Reading a Binding Site One Swap at a Time

A tyrosine on an exposed strand, with a second tyrosine right beside it, is the most distinctive feature of the site studied here. It belongs to a DUF2726 domain-containing protein from Vibrio, the target of a small designed binder. Every structure and every effect below is computed, judged from a model's prediction of the interface, and none is measured.

Target sequence: MDTTQDNLRKALDKSPLYKRSILNKSERNVYFALKKLTNSFKGEFYIYPQINLGEIISAPDSPTGTAAYSAINSKRVDFCIADRHFNPIAVIEFQGEGHFQGDAKLRDDIKYKAATKAGIYYEPIYDSELSRLDVVLETRLKPILDIANIKNRP

Starting binder, the first template: DEDIEVEEVELPVDLEGYELLMIMQLLVEFEGEIIRVSAFIYKDLNNKKVLKVLNVIELPDGKVRAAIITVPKSLSEDEIEEKIRESVKQLLKR

Backbone model:
Amino acid sequence: MDTTQDNLRKALDKSPLYKRSILNKSERNVYFALKKLTNSFKGEFYIYPQINLGEIISAPDSPTGTAAYSAINSKRVDFCIADRHFNPIAVIEFQGEGHFQGDAKLRDDIKYKAATKAGIYYEPIYDSELSRLDVVLETRLKPILDIANIKNRP
Amino acid sequence: DEDIEVEEVELPVDLEGYELLMIMQLLVEFEGEIIRVSAFIYKDLNNKKVLKVLNVIELPDGKVRAAIITVPKSLSEDEIEEKIRESVKQLLKR
Repeated sequence: MDTTQDNLRKALDKSPLYKRSILNKSERNVYFALKKLTNSFKGEFYIYPQINLGEIISAPDSPTGTAAYSAINSKRVDFCIADRHFNPIAVIEFQGEGHFQGDAKLRDDIKYKAATKAGIYYEPIYDSELSRLDVVLETRLKPILDIANIKNRP
Repeated sequence: DEDIEVEEVELPVDLEGYELLMIMQLLVEFEGEIIRVSAFIYKDLNNKKVLKVLNVIELPDGKVRAAIITVPKSLSEDEIEEKIRESVKQLLKR
């Protein structure tokens, strides 16, 4: 008898559950700005919200690889842009209230470190940038997608 | 003091023969301005002794420049970062 599963079933029996939106208001603004940008590439890129890093980054089967994977397998990013072959190109993380505090602070970020080590571009978006998202994405992310689009050409 | 060869290029650039290894995203202070640099670090499939680094440089006015440098594959990540920083400053002085 698996009492762990019975406890889970009892927990579900005792509480109502409700659906919720995948994205909050600010995240939706980011999503639509990303969509506007990727639409200019005519189907070459997909946007995936709420992606766990363990689904897009792997580590070697070794003690050091297992430890590295453990650092990221419970972590998610707000969006991942993938190419038409489903290879991750960039991840986007809404930082909310705050501002960019320099590359030293960025390098200490676990999500940044994992993504960039795997060859995935990391884009933090701050609340102060929401009024000019199109400009920010055109400046920072479009060149990244241009590079990826060339590698994907038949 | 500049012994780094820096080749400015136009985006998009043809990267056939290169395999992406990692990215570094840096801030470079130059003449009181903060310069955002996204450095794509590639192995050169035709020359296994070097890495090619494509620097995508966001200027304060939002204009983007790009440049390629070549570094020895033997360099550590910290040494590669230093070469990237030096090369960006060298390019911007021109």

The tyrosines are the target's Y121 and Y122. The binder's Q25 packs on both, and its neighbor I23 pairs backbone to backbone with the target's T116. Around them lie greasy target residues such as I144 and I147, and charged ones such as D103, R107, K117 and R140. Each candidate below changes the current template, which is replaced only when a candidate is predicted to be better.

Is Y to F at position 18 with E to K at position 58 likely to make the binder stickier toward the target? On the binder's first strand, Y18 makes a backbone hydrogen bond to the target's K151. On the third strand, E58 packs on T139 and forms a salt bridge with R140.

Result: No, likely less sticky, so the template stays. F18 has no steady contact. K58 hydrogen-bonds to Y121 and to the backbone of R140, and packs on R140. Lysine and arginine are both positive, so trading a salt bridge for like charges probably hurts, though the two swaps can't be separated.

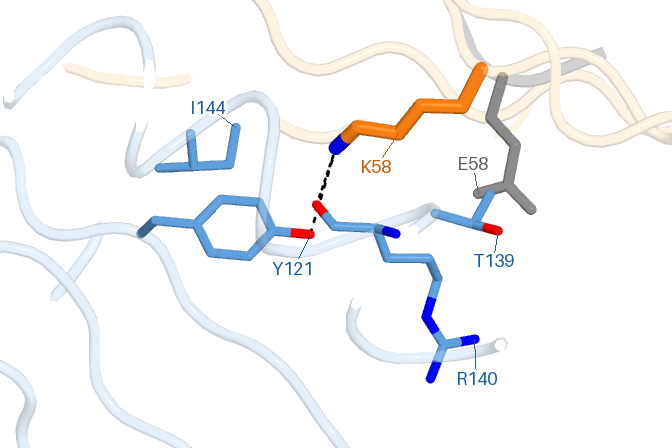
Close-up of E to K at position 58, with the old side chain gray, the new one orange, and the target's Y121, T139, R140 and I144 blue. Each close-up shows one of several predicted models, with close polar atoms joined by dashes; a bond that most other predictions lack is treated as absent in the text.

Tell me whether the candidate with L to R at position 20 and E to P at position 58 gains or loses affinity for the target. In the template, the first-strand L20 packs on the target's G119, and E58 has its salt bridge with R140.

Result: It is predicted to lose affinity, and the template is kept. R20 hydrogen-bonds to the backbone of G119, while P58 still packs on T139 and R140. Proline carries no charge, so the salt bridge is gone, which may be part of the cost; the share due to R20 is unknown.

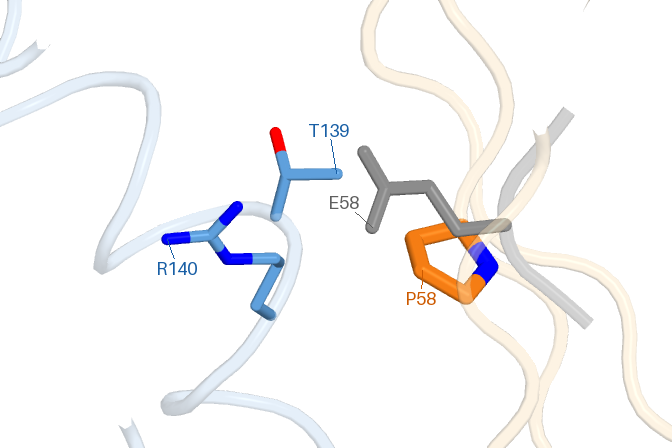
Close-up of E to P at position 58, with the target's T139 and R140.

Real talk, is L to F at position 27 bad news for binding? L27, near the end of the binder's first strand, packs on the target's F100, G102 and D103, and its backbone hydrogen-bonds to D103.

Result: Yes, binding is predicted to suffer badly, and the template is unchanged. F27 keeps its backbone bond and its packing on F100 and D103 but loses G102, and I23 no longer packs on T116. These modest losses don't fully explain so large a drop.

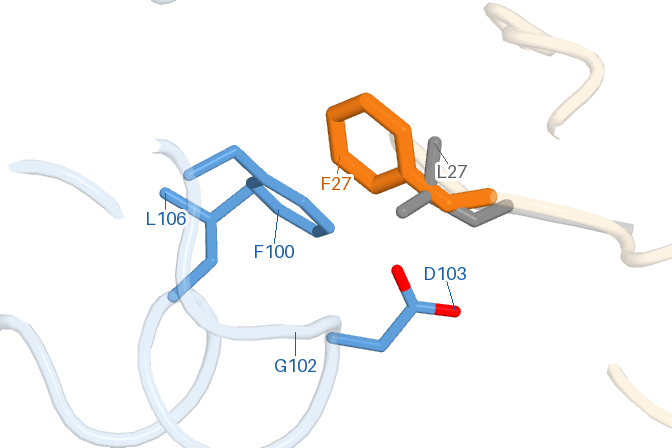
Close-up of L to F at position 27, with the target's F100, G102, D103 and L106.

Is M to F at position 22, joined by K to D at position 49, a neutral change as far as binding goes? M22 sits mid-strand and packs on the target's K117. K49 is in a loop with no steady target contact.

Result: No, it's predicted to be beneficial, and both swaps carry forward into the template. F22 still packs on K117, and D49 still touches nothing. An aromatic ring can sit favorably against a positive lysine, which may help, but the pair was tested only together.

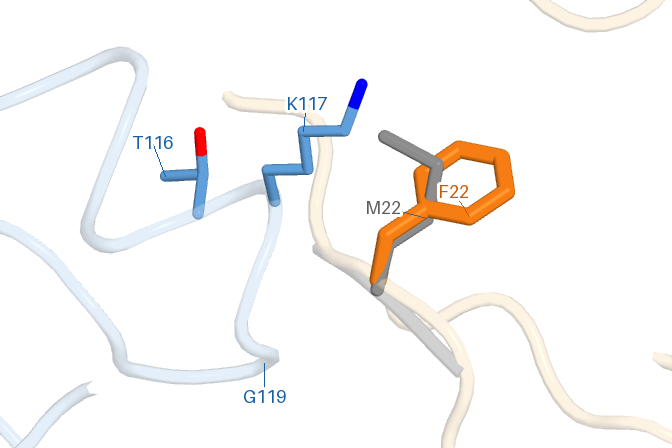
Close-up of M to F at position 22, with the target's T116, K117 and G119.

What is the net effect on binding when the template is altered by L to V at position 21 and F to V at position 40? L21 only grazes the target's K117 and G119, while F40, on the second strand, packs on I144.

Result: A large net loss in predicted binding, so the template stands. The model can't place this candidate with confidence, so its contacts can't be read. Valine is smaller than either residue it replaces and may fill the space poorly, but which swap matters more is unclear.

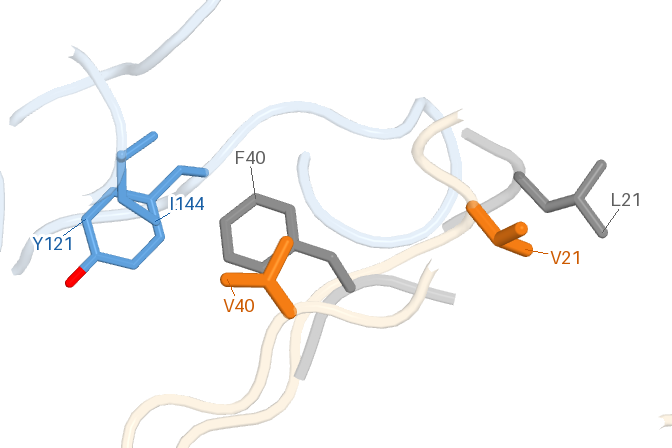
Close-up of L to V at position 21 and F to V at position 40, with the target's Y121 and I144.

True or false: the candidate with Y to Q at position 18 and L to G at position 26 binds the target less tightly than the template does. Both residues are on the first strand, and both make only light contact, Y18 with the target's K151 and L26 with D103 and R107.

Result: False; predicted binding is roughly equal, and the template stays. Q18 still brushes K151, and G26 still brushes D103 but not R107. Elsewhere Y42 gains packing on K151, while L27 loses G102. With so little contact at either position, there was probably little to lose.

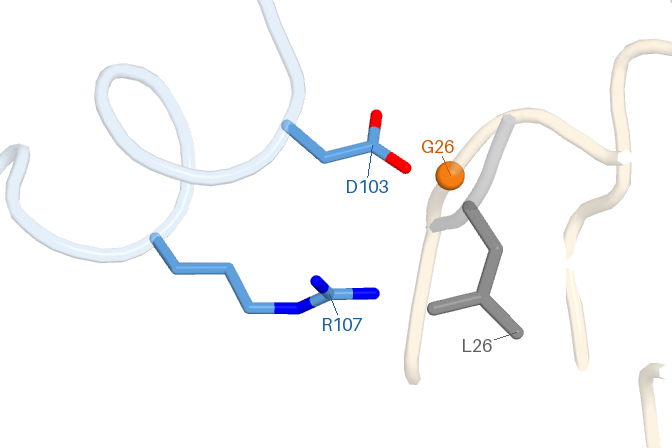
Close-up of L to G at position 26, with the target's D103 and R107.

Is I to V at position 23 with Y to S at position 42 likely to make the binder stickier? I23 pairs backbone to backbone with the target's T116 and packs on T116, G119, I120 and Y121. Y42, on the second strand, lightly touches I147.

Result: No, likely far less sticky, and the template is kept. V23 only brushes Y112, T116 and Y121, its backbone pairing is gone, and S42 has no steady contact. A new salt bridge from the binder's R36 to the target's E123 doesn't make up for this. Valine's smaller side chain may be one cause, but the swaps came together.

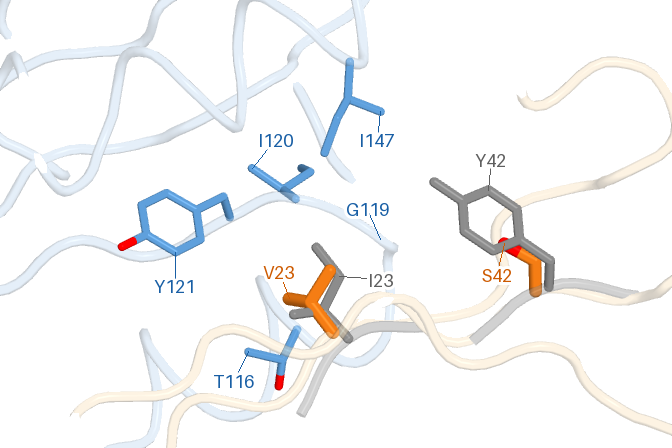
Close-up of I to V at position 23 and Y to S at position 42, with the target's T116, G119, I120, Y121 and I147.

Tell me whether the candidate with L to K at position 26 gains or loses affinity. L26 lightly touches the target's D103 and R107, one negative and one positive.

Result: Neither; affinity is predicted to be about the same, and the template stays. K26 now packs on D103. Lysine's attraction to that acid may be offset by the nearby positive R107.

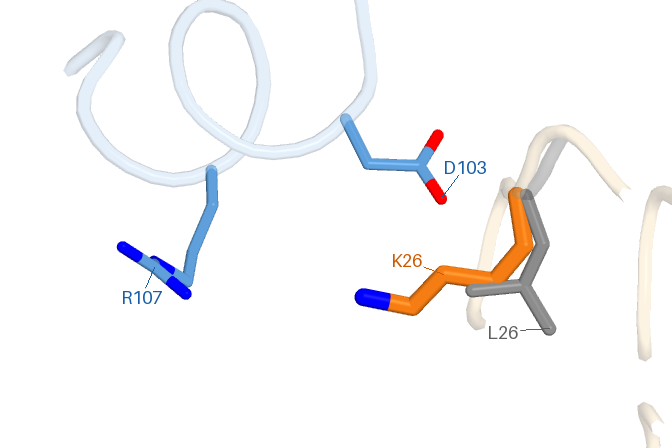
Close-up of L to K at position 26, with the target's D103 and R107.

Real talk, is F to L at position 40 bad news for binding? In the template, F40 packs on the target's I144 from the binder's second strand.

Result: No, good news: predicted binding rises, and L40 joins the template. L40 packs on I147 instead of I144. Leucine is greasy but less bulky than phenylalanine, which may suit this isoleucine-rich patch better.

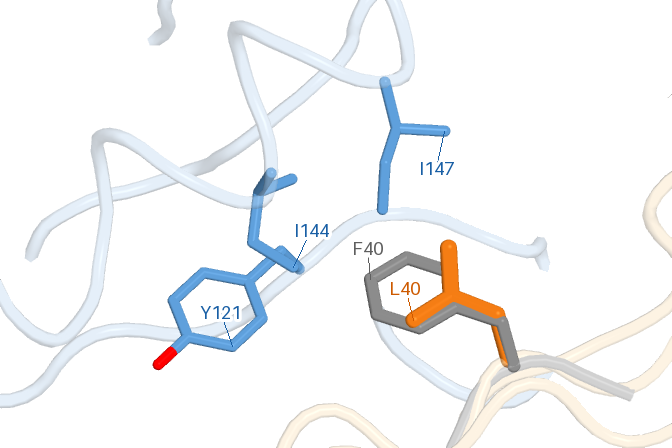
Close-up of F to L at position 40, with the target's Y121, I144 and I147.

Is L to F at position 27, combined with D to S at position 61, a neutral change as far as binding goes? L27 packs on the target's F100, G102 and D103, with a backbone bond to D103. D61 is in a loop and has no steady contact.

Result: Yes, predicted to be neutral, and the template is unchanged. F27 keeps F100, D103 and the backbone bond but gives up G102, and S61 touches nothing. The pair alone can't show whether one swap masks the other.

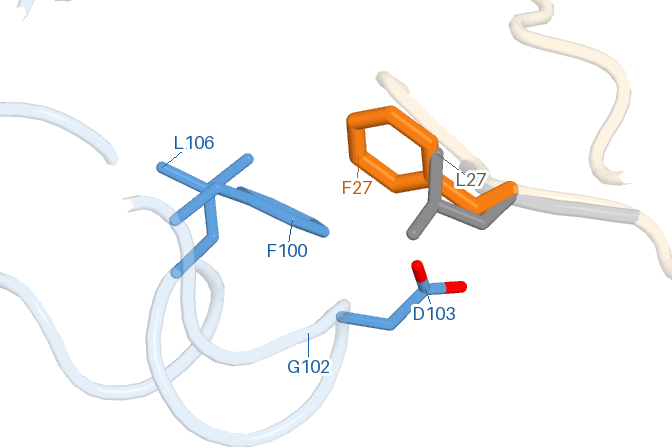
Close-up of L to F at position 27, with the target's F100, G102, D103 and L106.

What is the net effect on binding when the template is altered by L to F at position 27 alone? The leucine's contacts are the same as before: F100, G102 and D103 on the target.

Result: No net effect is predicted, and the template stays. F27 again loses only G102. The same swap did great harm in the first template, which lacked F22, D49 and L40. The outcome therefore depends on the surrounding design, and the contacts don't show why.

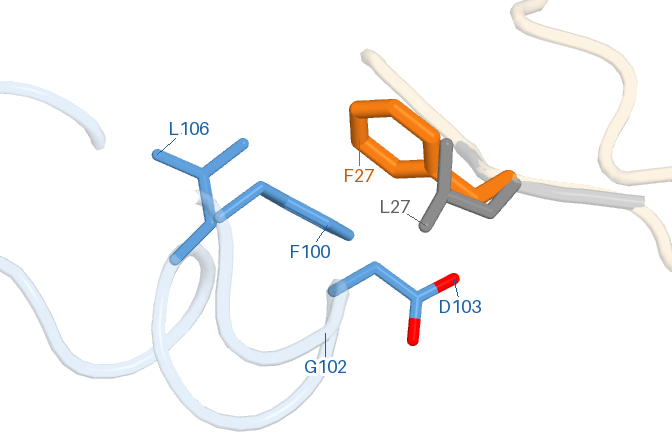
Close-up of L to F at position 27 on its own, with the target's F100, G102, D103 and L106.

True or false: the candidate with L to K at position 26 binds less tightly than the template, now that L40 is in place. L26 lightly touches the target's D103.

Result: False; predicted binding is roughly equal, and the template is kept. K26 sits near R107, a like charge, and L27 loses its packing on G102. Neither change seems to cost much, in keeping with a position that makes only light contact.

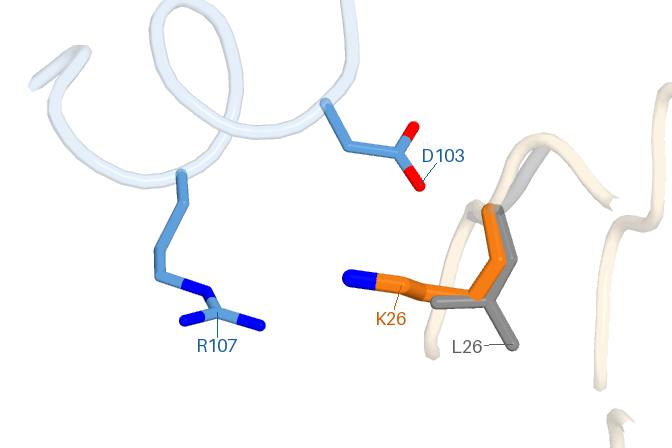
Close-up of L to K at position 26 in the newer template, with the target's D103 and R107.

Is D to S at position 61 likely to make the binder stickier? This loop residue has no steady contact with the target.

Result: No, likely unchanged, and the template stays. S61 touches nothing either, so losing the negative charge here probably matters little to the target.

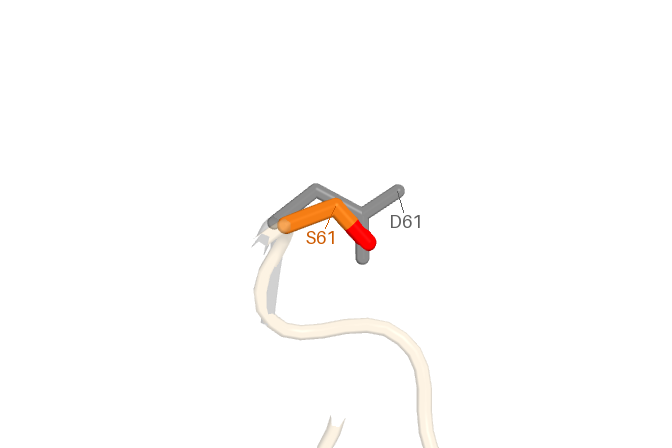
Close-up of D to S at position 61, with no target residue close enough to be drawn.

Tell me whether the candidate with L to A at position 40 and D to T at position 78 gains or loses affinity. L40 packs on the target's I147, while D78, on the binder's helix, has no steady contact.

Result: It is predicted to lose a great deal of affinity, and the template stands. The model has no confident placement, so no new contacts can be read. Alanine is much smaller than leucine and probably leaves I147 poorly covered, though T78 may contribute.

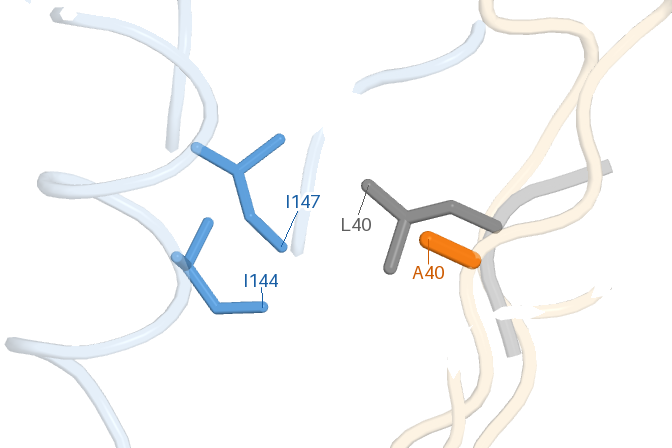
Close-up of L to A at position 40, with the target's I144 and I147.

Real talk, is I to V at position 23, this time alone, bad news for binding? I23 has its backbone pairing with the target's T116 and packs on T116, G119, I120 and Y121.

Result: Yes, predicted binding suffers, and the template is kept. V23 holds the backbone pairing and still packs on T116 and G119, but loses I120 and Y121. Valine is smaller than isoleucine, which probably explains the lost packing.

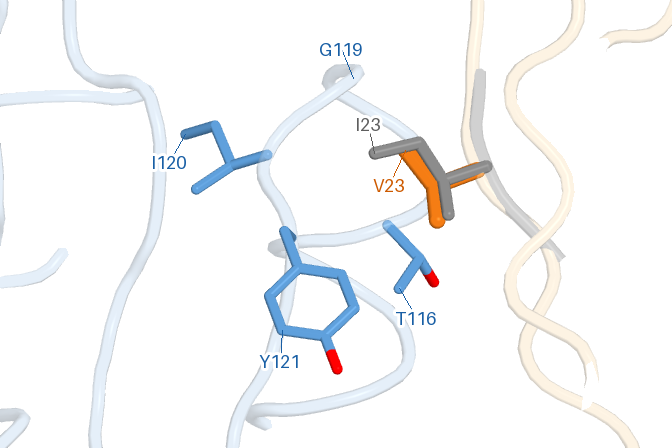
Close-up of I to V at position 23, with the target's T116, G119, I120 and Y121.

Is S to G at position 38 a neutral change as far as binding goes? S38, on the second strand, lightly touches the target's Y121.

Result: No, it's predicted to be detrimental, and the template stays. G38 has no steady contact, and L27 loses G102. Glycine has no side chain to offer Y121, which may account for some of the loss.

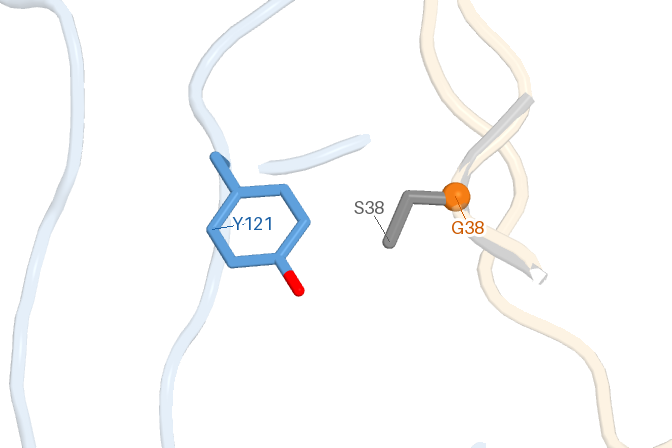
Close-up of S to G at position 38, with the target's Y121.

The best design is therefore the template carrying M to F at position 22, K to D at position 49 and F to L at position 40, and it is predicted to bind better than the start.

Final binder: DEDIEVEEVELPVDLEGYELLFIMQLLVEFEGEIIRVSALIYKDLNNKDVLKVLNVIELPDGKVRAAIITVPKSLSEDEIEEKIRESVKQLLKR

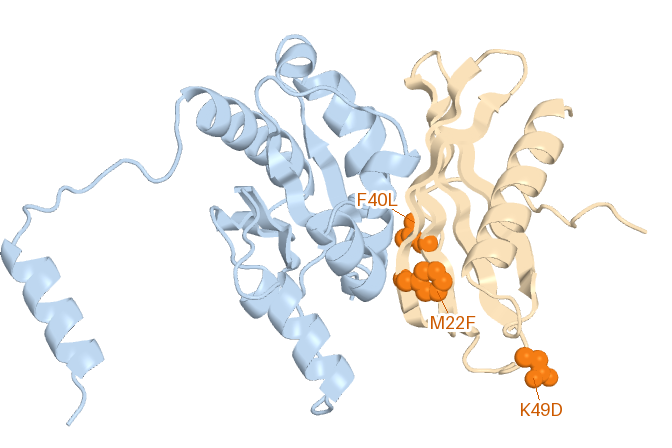
The whole final complex, with the target pale blue, the binder pale orange, and the side chains that differ from the start shown as orange spheres.

What does this target want from a binder? The predictions favor a first strand that pairs with T116, with isoleucine at position 23; valine is worse even alone. They favor leucine at position 40 against I147, over phenylalanine; valine and alanine came with large losses, though each had a partner swap. Phenylalanine at position 22 looks good over K117, with the doubt that it arrived alongside D49. At position 58 an acid facing R140 seems worth keeping, since lysine and proline both appeared in weaker candidates, again with partners. Serine at position 38 is better kept than cut to glycine. Leucine is the safer choice at position 27, because phenylalanine ranges from neutral to very harmful depending on the template. Positions 26 and 61 tolerate change, so they are poor places to look for gains. Above all, avoid shrinking the greasy side chains that cover the target's isoleucines and Y121.